Interviewer: The target is the NusB antitermination factor from Streptomyces: MAARNKARKRAFQILFEADQRGESVQSVLADWVRHSRTDDRQPPVGEFTMELVEGYAQYADRIDDLIVTYAVDWEIDRMPVVDRNILRLGAYELIWLDETPEPW

The starting nanobody, numbered sequentially along its chain, is: EVQLVESGGGLVQPGGSLRLSCAASGGTLDYYTYGWFRQAPGKEREFVAAINDYLPLGAYADSVKGRFTISADNSKNTAYLQMNSLKPEDTAVYYCAKEDSNRPDDWGQGTLVTVSS

Folding the sequences together gives this model.
Amino acid sequence: MAARNKARKRAFQILFEADQRGESVQSVLADWVRHSRTDDRQPPVGEFTMELVEGYAQYADRIDDLIVTYAVDWEIDRMPVVDRNILRLGAYELIWLDETPEPW
Amino acid sequence: EVQLVESGGGLVQPGGSLRLSCAASGGTLDYYTYGWFRQAPGKEREFVAAINDYLPLGAYADSVKGRFTISADNSKNTAYLQMNSLKPEDTAVYYCAKEDSNRPDDWGQGTLVTVSS
Repeated sequence: MAARNKARKRAFQILFEADQRGESVQSVLADWVRHSRTDDRQPPVGEFTMELVEGYAQYADRIDDLIVTYAVDWEIDRMPVVDRNILRLGAYELIWLDETPEPW
Repeated sequence: EVQLVESGGGLVQPGGSLRLSCAASGGTLDYYTYGWFRQAPGKEREFVAAINDYLPLGAYADSVKGRFTISADNSKNTAYLQMNSLKPEDTAVYYCAKEDSNRPDDWGQGTLVTVSS
């Protein structure tokens, strides 16, 4: 659980950075991976972090459409940047991420 | 409406340091995302650094990683950009933005940084 929460925070930071730079999340992820390989002070990008970012990227347009619809005509560009990227990651995780079912 | 005032620019030699400040006032200041951007003559605006109050871990452009540090002081409604090991290519007008930097109307007036011998 702590490792997955750390991975979610790192995925959020990648989404936040891409949003601020006007770059794709895939491009920012690639930068993070490159830096982790060339700078020993940078930790490796974990598998769950990559799953979250790449999975989000696959559904990005649909996710933004859902957020706009759910937020009752809010323009996503007018939403605070932290909020929209938390919602983006959460929507991917809730709707499209396959998780091992918990025992009943 | 949020008002933003940048300060701290100036002339500095290569290898030198400067600290920029972005004082925010007015509007609702409940939480923050601060960004620094820069524009050199004849070039488009480029992202430099950003920080948010959710994860106060700075995001940086590749060209400034390891040299620049963004920080914020909520008690003063001020963001800072510490610029070390400055290079001539860092010469630009530096702008801060608060909340969403994708909307140019929210830029400050800018502060000029010149790195030259």

Designer: All structures and binding outcomes here are computed, with no experiment behind them.

Interviewer: Would a candidate with Tyr31 to His and Thr33 to Tyr in CDR1, plus Asn102 to Tyr in CDR3, bind more weakly or more strongly than the start?

Designer: Far more weakly, the predictions say. Thr33 originally rests against the target's Phe16 and Val81, where tyrosine may be too bulky. But the candidate has no reliable pose, so the cause is uncertain. The start remains our reference.

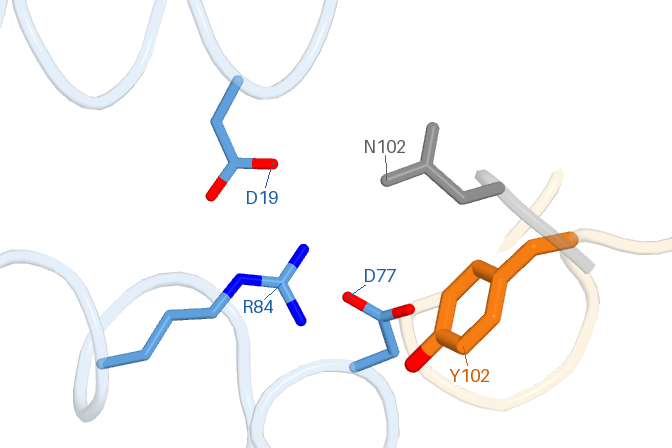
Asn102 to Tyr, overlaid on the earlier pose near Asp19, Asp77 and Arg84, with old side chains gray, new ones orange and target residues blue. These views use one predicted model apiece and draw its polar contacts as dashes; the description keeps to bonds found in a majority of the models.

Interviewer: Do Leu55 to Ile in CDR2 and Asn102 to His improve affinity?

Designer: No, predicted affinity drops. In the reference, Leu55 lies against the target's Lys9 and Phe12, while Asn102 grazes its Asp19 and Arg84. The candidate cannot be placed confidently, leaving the loss unexplained.

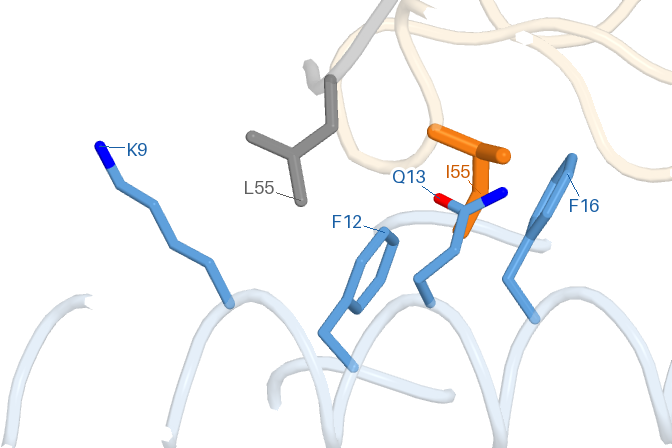
Leu55 to Ile, overlaid on the earlier pose near Lys9, Phe12, Gln13 and Phe16.

Interviewer: Are Asn52 to Tyr in CDR2 and Asp100 to Pro in CDR3 likely to hurt the interaction?

Designer: Yes, probably severely, and no dependable pose emerges. Asn52 sits against the target's Phe16 and Val82, perhaps with little room for a ring, and proline could distort CDR3.

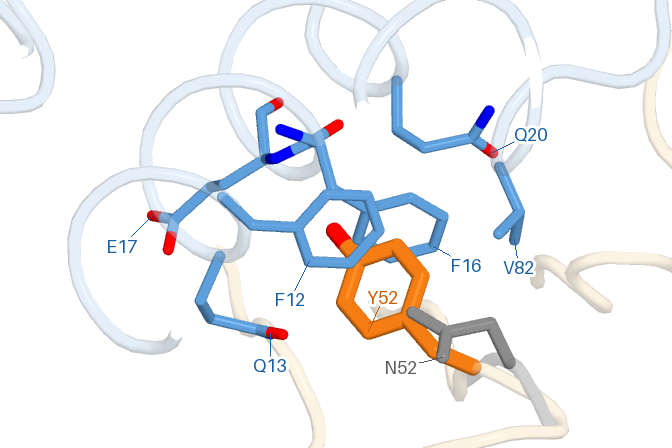
Asn52 to Tyr, overlaid on the earlier pose near Phe12, Gln13, Phe16, Glu17, Gln20 and Val82.

Interviewer: Does binding survive Gly58 to Thr in CDR2 and Glu99 to Thr in CDR3?

Designer: Yes, and it is predicted to improve, making this the reference. Glu99 only brushes the target's Pro80 and Val81, whereas the shorter Thr99 hydrogen-bonds to its Gln20 through backbone and side chain. Position 58 stays marginal, and the binder's Tyr31 gains a hydrogen bond to the target's Asp83. The new bonds plausibly outweigh some lost CDR2 packing.

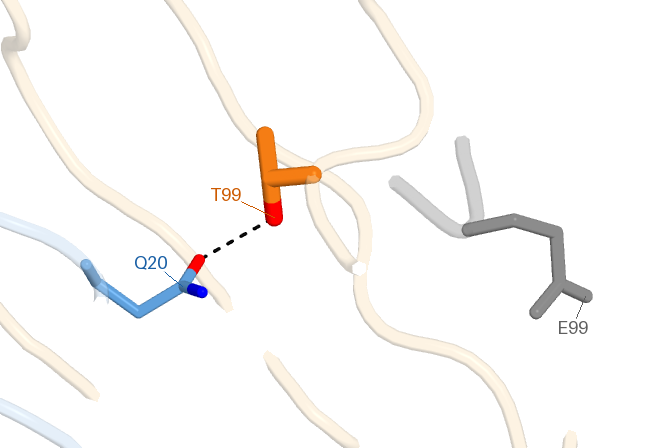
Glu99 to Thr beside Gln20, with the old binder overlaid on the new pose.

Interviewer: If the reference acquires Leu29 to Phe in CDR1, Pro56 to Gly in CDR2 and Asn102 to His, which way does binding move?

Designer: Upward, most likely, and all three carry forward. Asn102 hydrogen-bonds only to the target's Arg84; His102 also bonds to its Asp19 and Asp77. Histidine can donate and accept hydrogen bonds, which suits this mixed-charge patch. Phe29 makes no lasting contact and Gly56 just skims the target's Gln13, though either could reshape a loop.

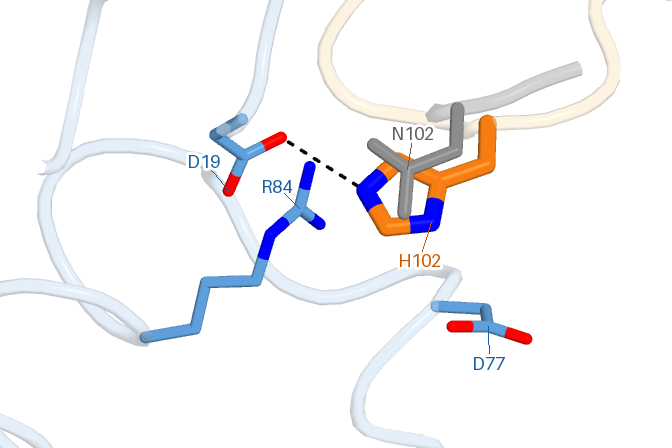
Asn102 to His beside Asp19, Asp77 and Arg84.

Interviewer: Would Leu55 to Ile with Leu57 to Phe, both in CDR2, weaken or strengthen binding?

Designer: Strengthen it, most likely, so this becomes the reference. Ile55 keeps the target's Phe12 and Val82 and adds Phe16. Phe57 keeps the target's Phe12, Gln13 and Phe16 and reaches Lys9, apparently covering this aromatic patch more fully. Ile55 and His102 fare poorly together earlier, so context seems to matter.

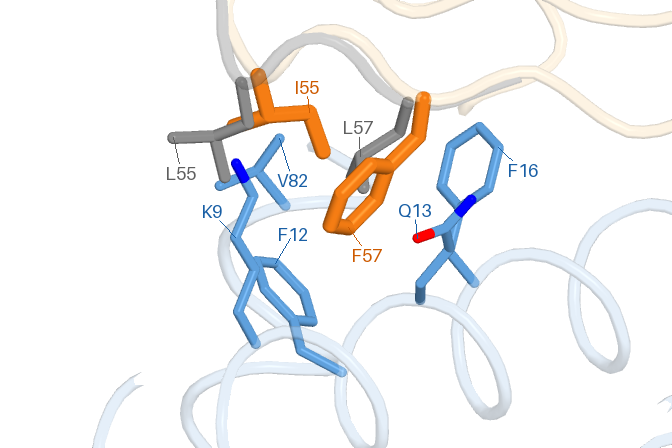
Leu57 to Phe and Leu55 to Ile beside Lys9, Phe12, Gln13, Phe16 and Val82.

Interviewer: Does affinity improve with Tyr31 to Arg and Phe57 to Leu?

Designer: No, predicted affinity falls sharply. Tyr31 lies against the target's Pro80, Val82 and Asp83 and hydrogen-bonds to that aspartate. Arginine holds none of this, despite its complementary charge, suggesting that the ring matters. Leu57 also loses the target's Lys9.

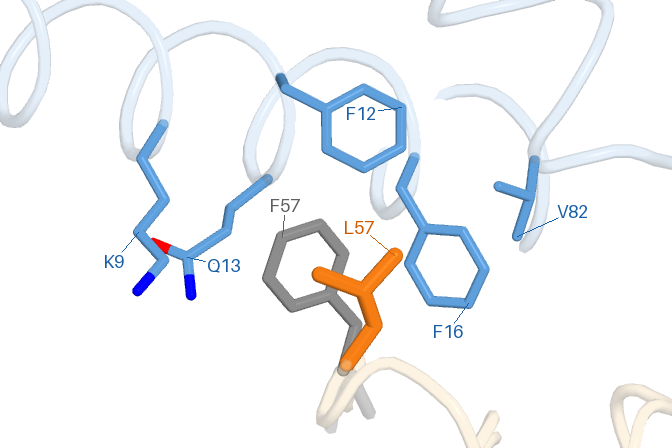
Phe57 to Leu beside Lys9, Phe12, Gln13, Phe16 and Val82.

Interviewer: Are Phe57 to Tyr and Thr58 to Pro likely to do harm?

Designer: Yes, the predicted harm is large, with no trustworthy pose. Tyrosine adds a hydroxyl to a ring nestled against the target's Phe12 and Phe16, while proline restricts the neighboring backbone. Either could be responsible.

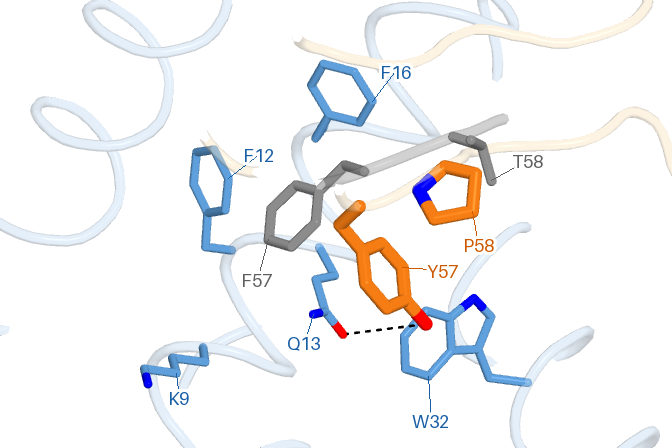
Phe57 to Tyr and Thr58 to Pro near the target's Lys9, Phe12, Gln13, Phe16 and Trp32.

Interviewer: Does binding stay intact with Tyr31 to Val and Thr99 to Tyr?

Designer: No, it is expected to weaken greatly. The pose is unresolved, but valine cannot supply Tyr31's side-chain bond to the target's Asp83, and tyrosine may not fit where Thr99 meets the target's Gln20.

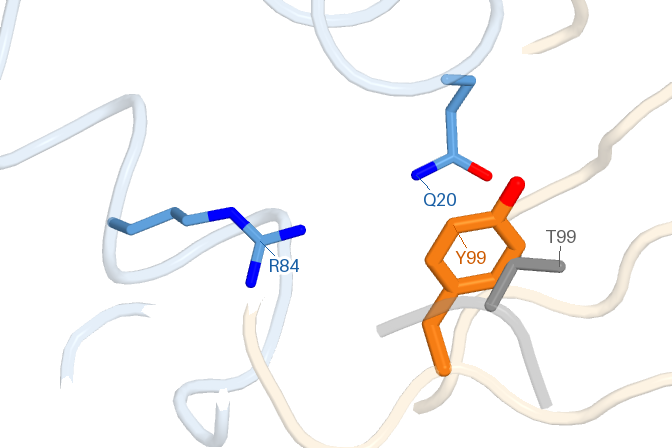
Thr99 to Tyr, overlaid on the earlier pose near Gln20 and Arg84.

Interviewer: Where does binding go with Phe57 to Ser and, in CDR3, Ser101 to Tyr?

Designer: Downward, most likely. Ser57 retains only the target's Phe16, giving up Lys9, Phe12 and Gln13. Tyr101 settles against the target's Arg78 and Met79, where serine merely grazes Asp77, but that apparently cannot compensate.

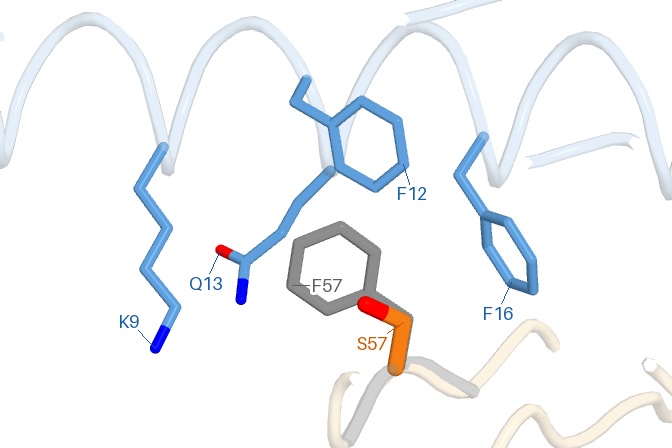
Phe57 to Ser beside Lys9, Phe12, Gln13 and Phe16.

Interviewer: Would Asn52 to Glu with Ser101 to Asn bind more weakly or more strongly?

Designer: Much more weakly, by prediction. Glu52 keeps the target's Phe16 and adds Val82, but a charge beside these hydrophobic residues is probably costly. Asn101 remains peripheral, and the binder's Tyr31 and Tyr32 lose packing.

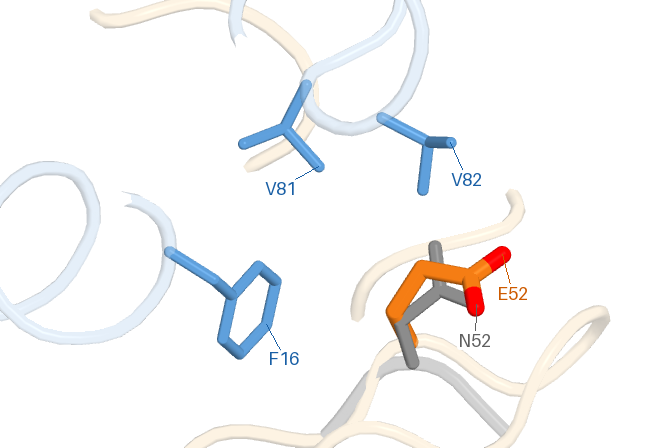
Asn52 to Glu beside Phe16, Val81 and Val82.

Interviewer: Do Ala50 to Arg in CDR2 and Asp100 to Pro raise affinity?

Designer: No, computed affinity plunges, and the pose is uncertain. Ala50 tucks against the target's Gln20, where arginine may crowd. Asp100 by now touches the target's Pro80 and hydrogen-bonds to Val81's backbone and, through its own backbone, to Arg84. Proline could disrupt that arrangement.

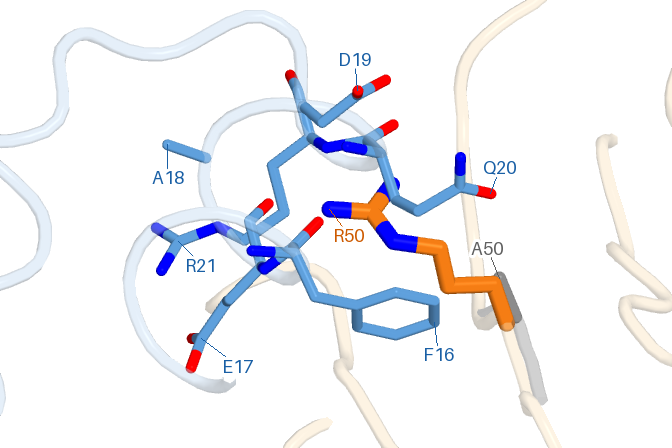
Ala50 to Arg, overlaid on the earlier pose near Phe16, Glu17, Ala18, Asp19, Gln20 and Arg21.

Interviewer: Would Ser101 to Gly and His102 to Leu hurt the interaction?

Designer: Yes, badly, according to the model. Leucine's side chain cannot hydrogen-bond, and His102's links to the target's Asp19, Asp77 and Arg84 vanish. Gly101 gains a backbone bond to Asp77, but the binder's Thr99 and Asp100 lose backbone bonds, suggesting that the loop's contacts support one another.

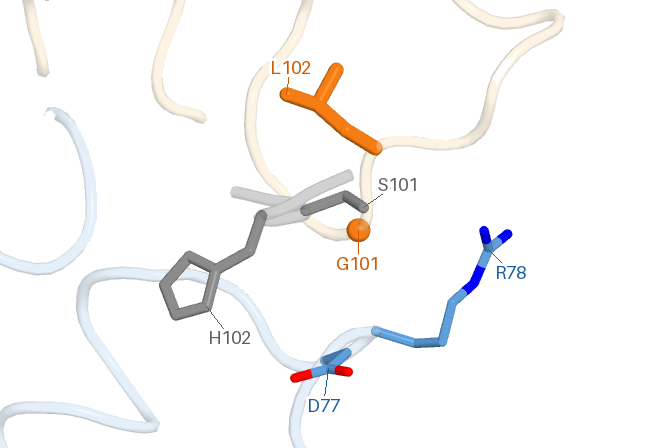
His102 to Leu and Ser101 to Gly near Asp77 and Arg78, with the old binder overlaid on the new pose.

Interviewer: Does binding withstand Thr99 to Glu and Asp100 to Asn?

Designer: No, it weakens in the prediction. Glu99 leaves the target's Gln20 and takes over Asp100's contacts with Pro80 and Val81. Asn100 only skims the target, and His102 loses its hydrogen bonds, as though the loop has shifted.

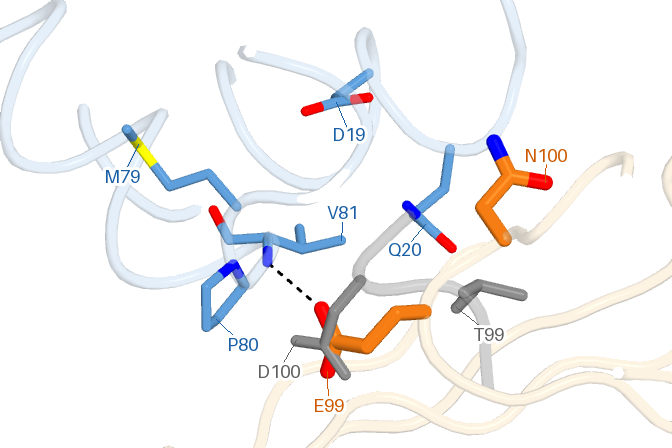
Asp100 to Asn and Thr99 to Glu near Asp19, Gln20, Met79, Pro80 and Val81, with the old binder overlaid on the new pose.

Interviewer: Which way would Ala59 to Glu in CDR2, with Asp100 to Val and Arg103 to Tyr in CDR3, move binding?

Designer: Steeply downward, most likely, with no convincing pose. Ala59 touches the target's Glu17, so glutamate could be repelled, and valine lacks Asp100's polar side chain. Arg103 has no persistent contact to lose.

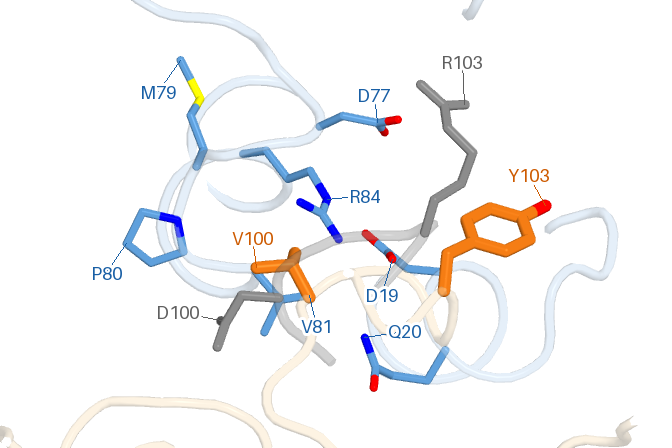
Asp100 to Val and Arg103 to Tyr, overlaid on the earlier pose near Asp19, Gln20, Asp77, Met79, Pro80, Val81 and Arg84.

Interviewer: Would Thr33 to Ser with Ser101 to Asn make binding weaker or stronger?

Designer: Stronger, most likely, and both enter the reference. Ser33 touches the target's Phe16 and Val81 more lightly than threonine does, and Asn101 only brushes the target's Asp77 and Arg78. The contacts don't explain the gain.

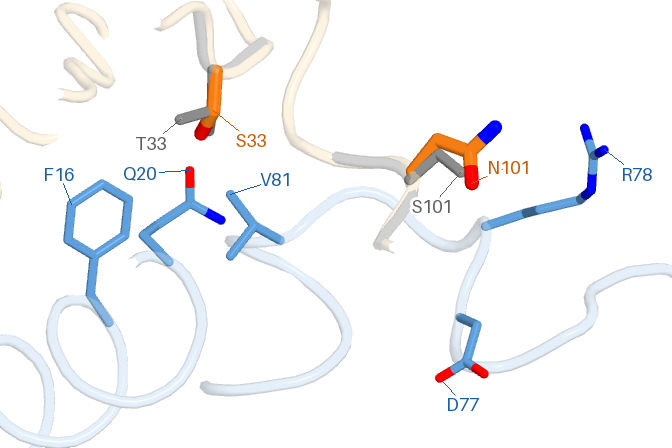
Thr33 to Ser and Ser101 to Asn near Phe16, Gln20, Asp77, Arg78 and Val81.

Interviewer: Is affinity improved by Phe57 to Leu and Asp100 to Arg?

Designer: No, the predicted drop is large. Leu57 again loses the target's Lys9. Arg100 abandons the target's Pro80 and Val81 for Arg78, bonding to its backbone but bringing like charges together. His102 also loses its bond to the target's Asp19.

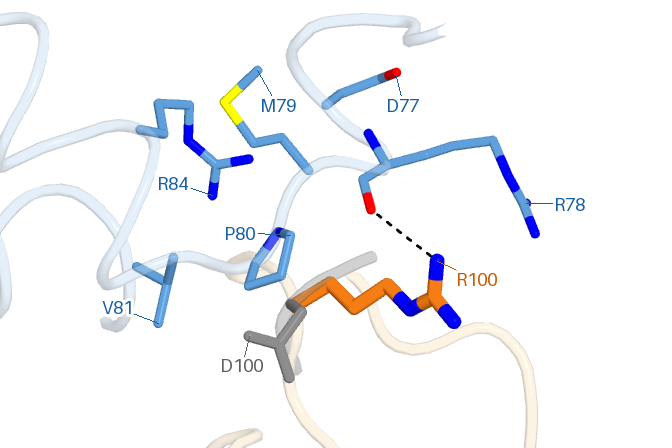
Asp100 to Arg near Asp77, Arg78, Met79, Pro80, Val81 and Arg84.

Interviewer: Which design comes out best overall?

Designer: The reference carrying Phe29, Ser33, Ile55, Gly56, Phe57, Thr58, Thr99, Asn101 and His102. It has a confident modelled interface and is predicted to bind far better than the start: EVQLVESGGGLVQPGGSLRLSCAASGGTFDYYSYGWFRQAPGKEREFVAAINDYIGFTAYADSVKGRFTISADNSKNTAYLQMNSLKPEDTAVYYCAKTDNHRPDDWGQGTLVTVSS

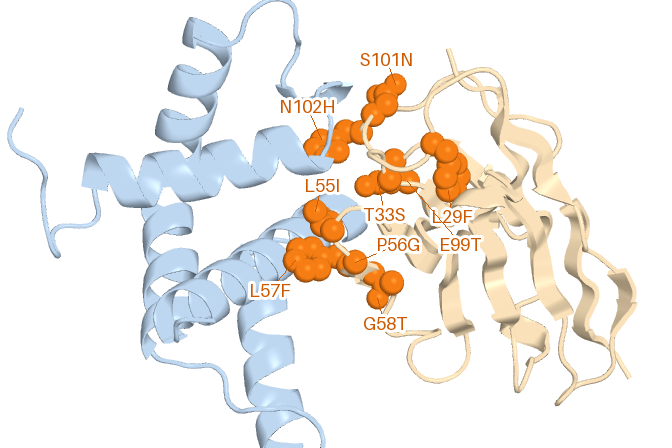
The final complex, with the target pale blue, the binder pale orange and side chains differing from the start as orange spheres.

Interviewer: What does this target want from a binder?

Designer: The predictions favor hydrophobic side chains, Ile55 and Phe57, over the target's Phe12 and Phe16, and Tyr31 against its Pro80, Val82 and Asp83. In CDR3 they favor hydrogen bonding: a short Thr99 for the target's Gln20, Asp100 for its Val81 backbone and Arg84, and His102 for its Asp19, Asp77 and Arg84. The framework's Phe47 and Asp62 meet the target's Arg21 through packing and a salt bridge.

Because mutations arrive in groups, individual effects are inferred. Still, the predictions argue against bulk at binder positions 33, 50 and 52, charge at 52, proline at 58 or 100, shrinking Phe57, and replacing Tyr31, Asp100 or His102.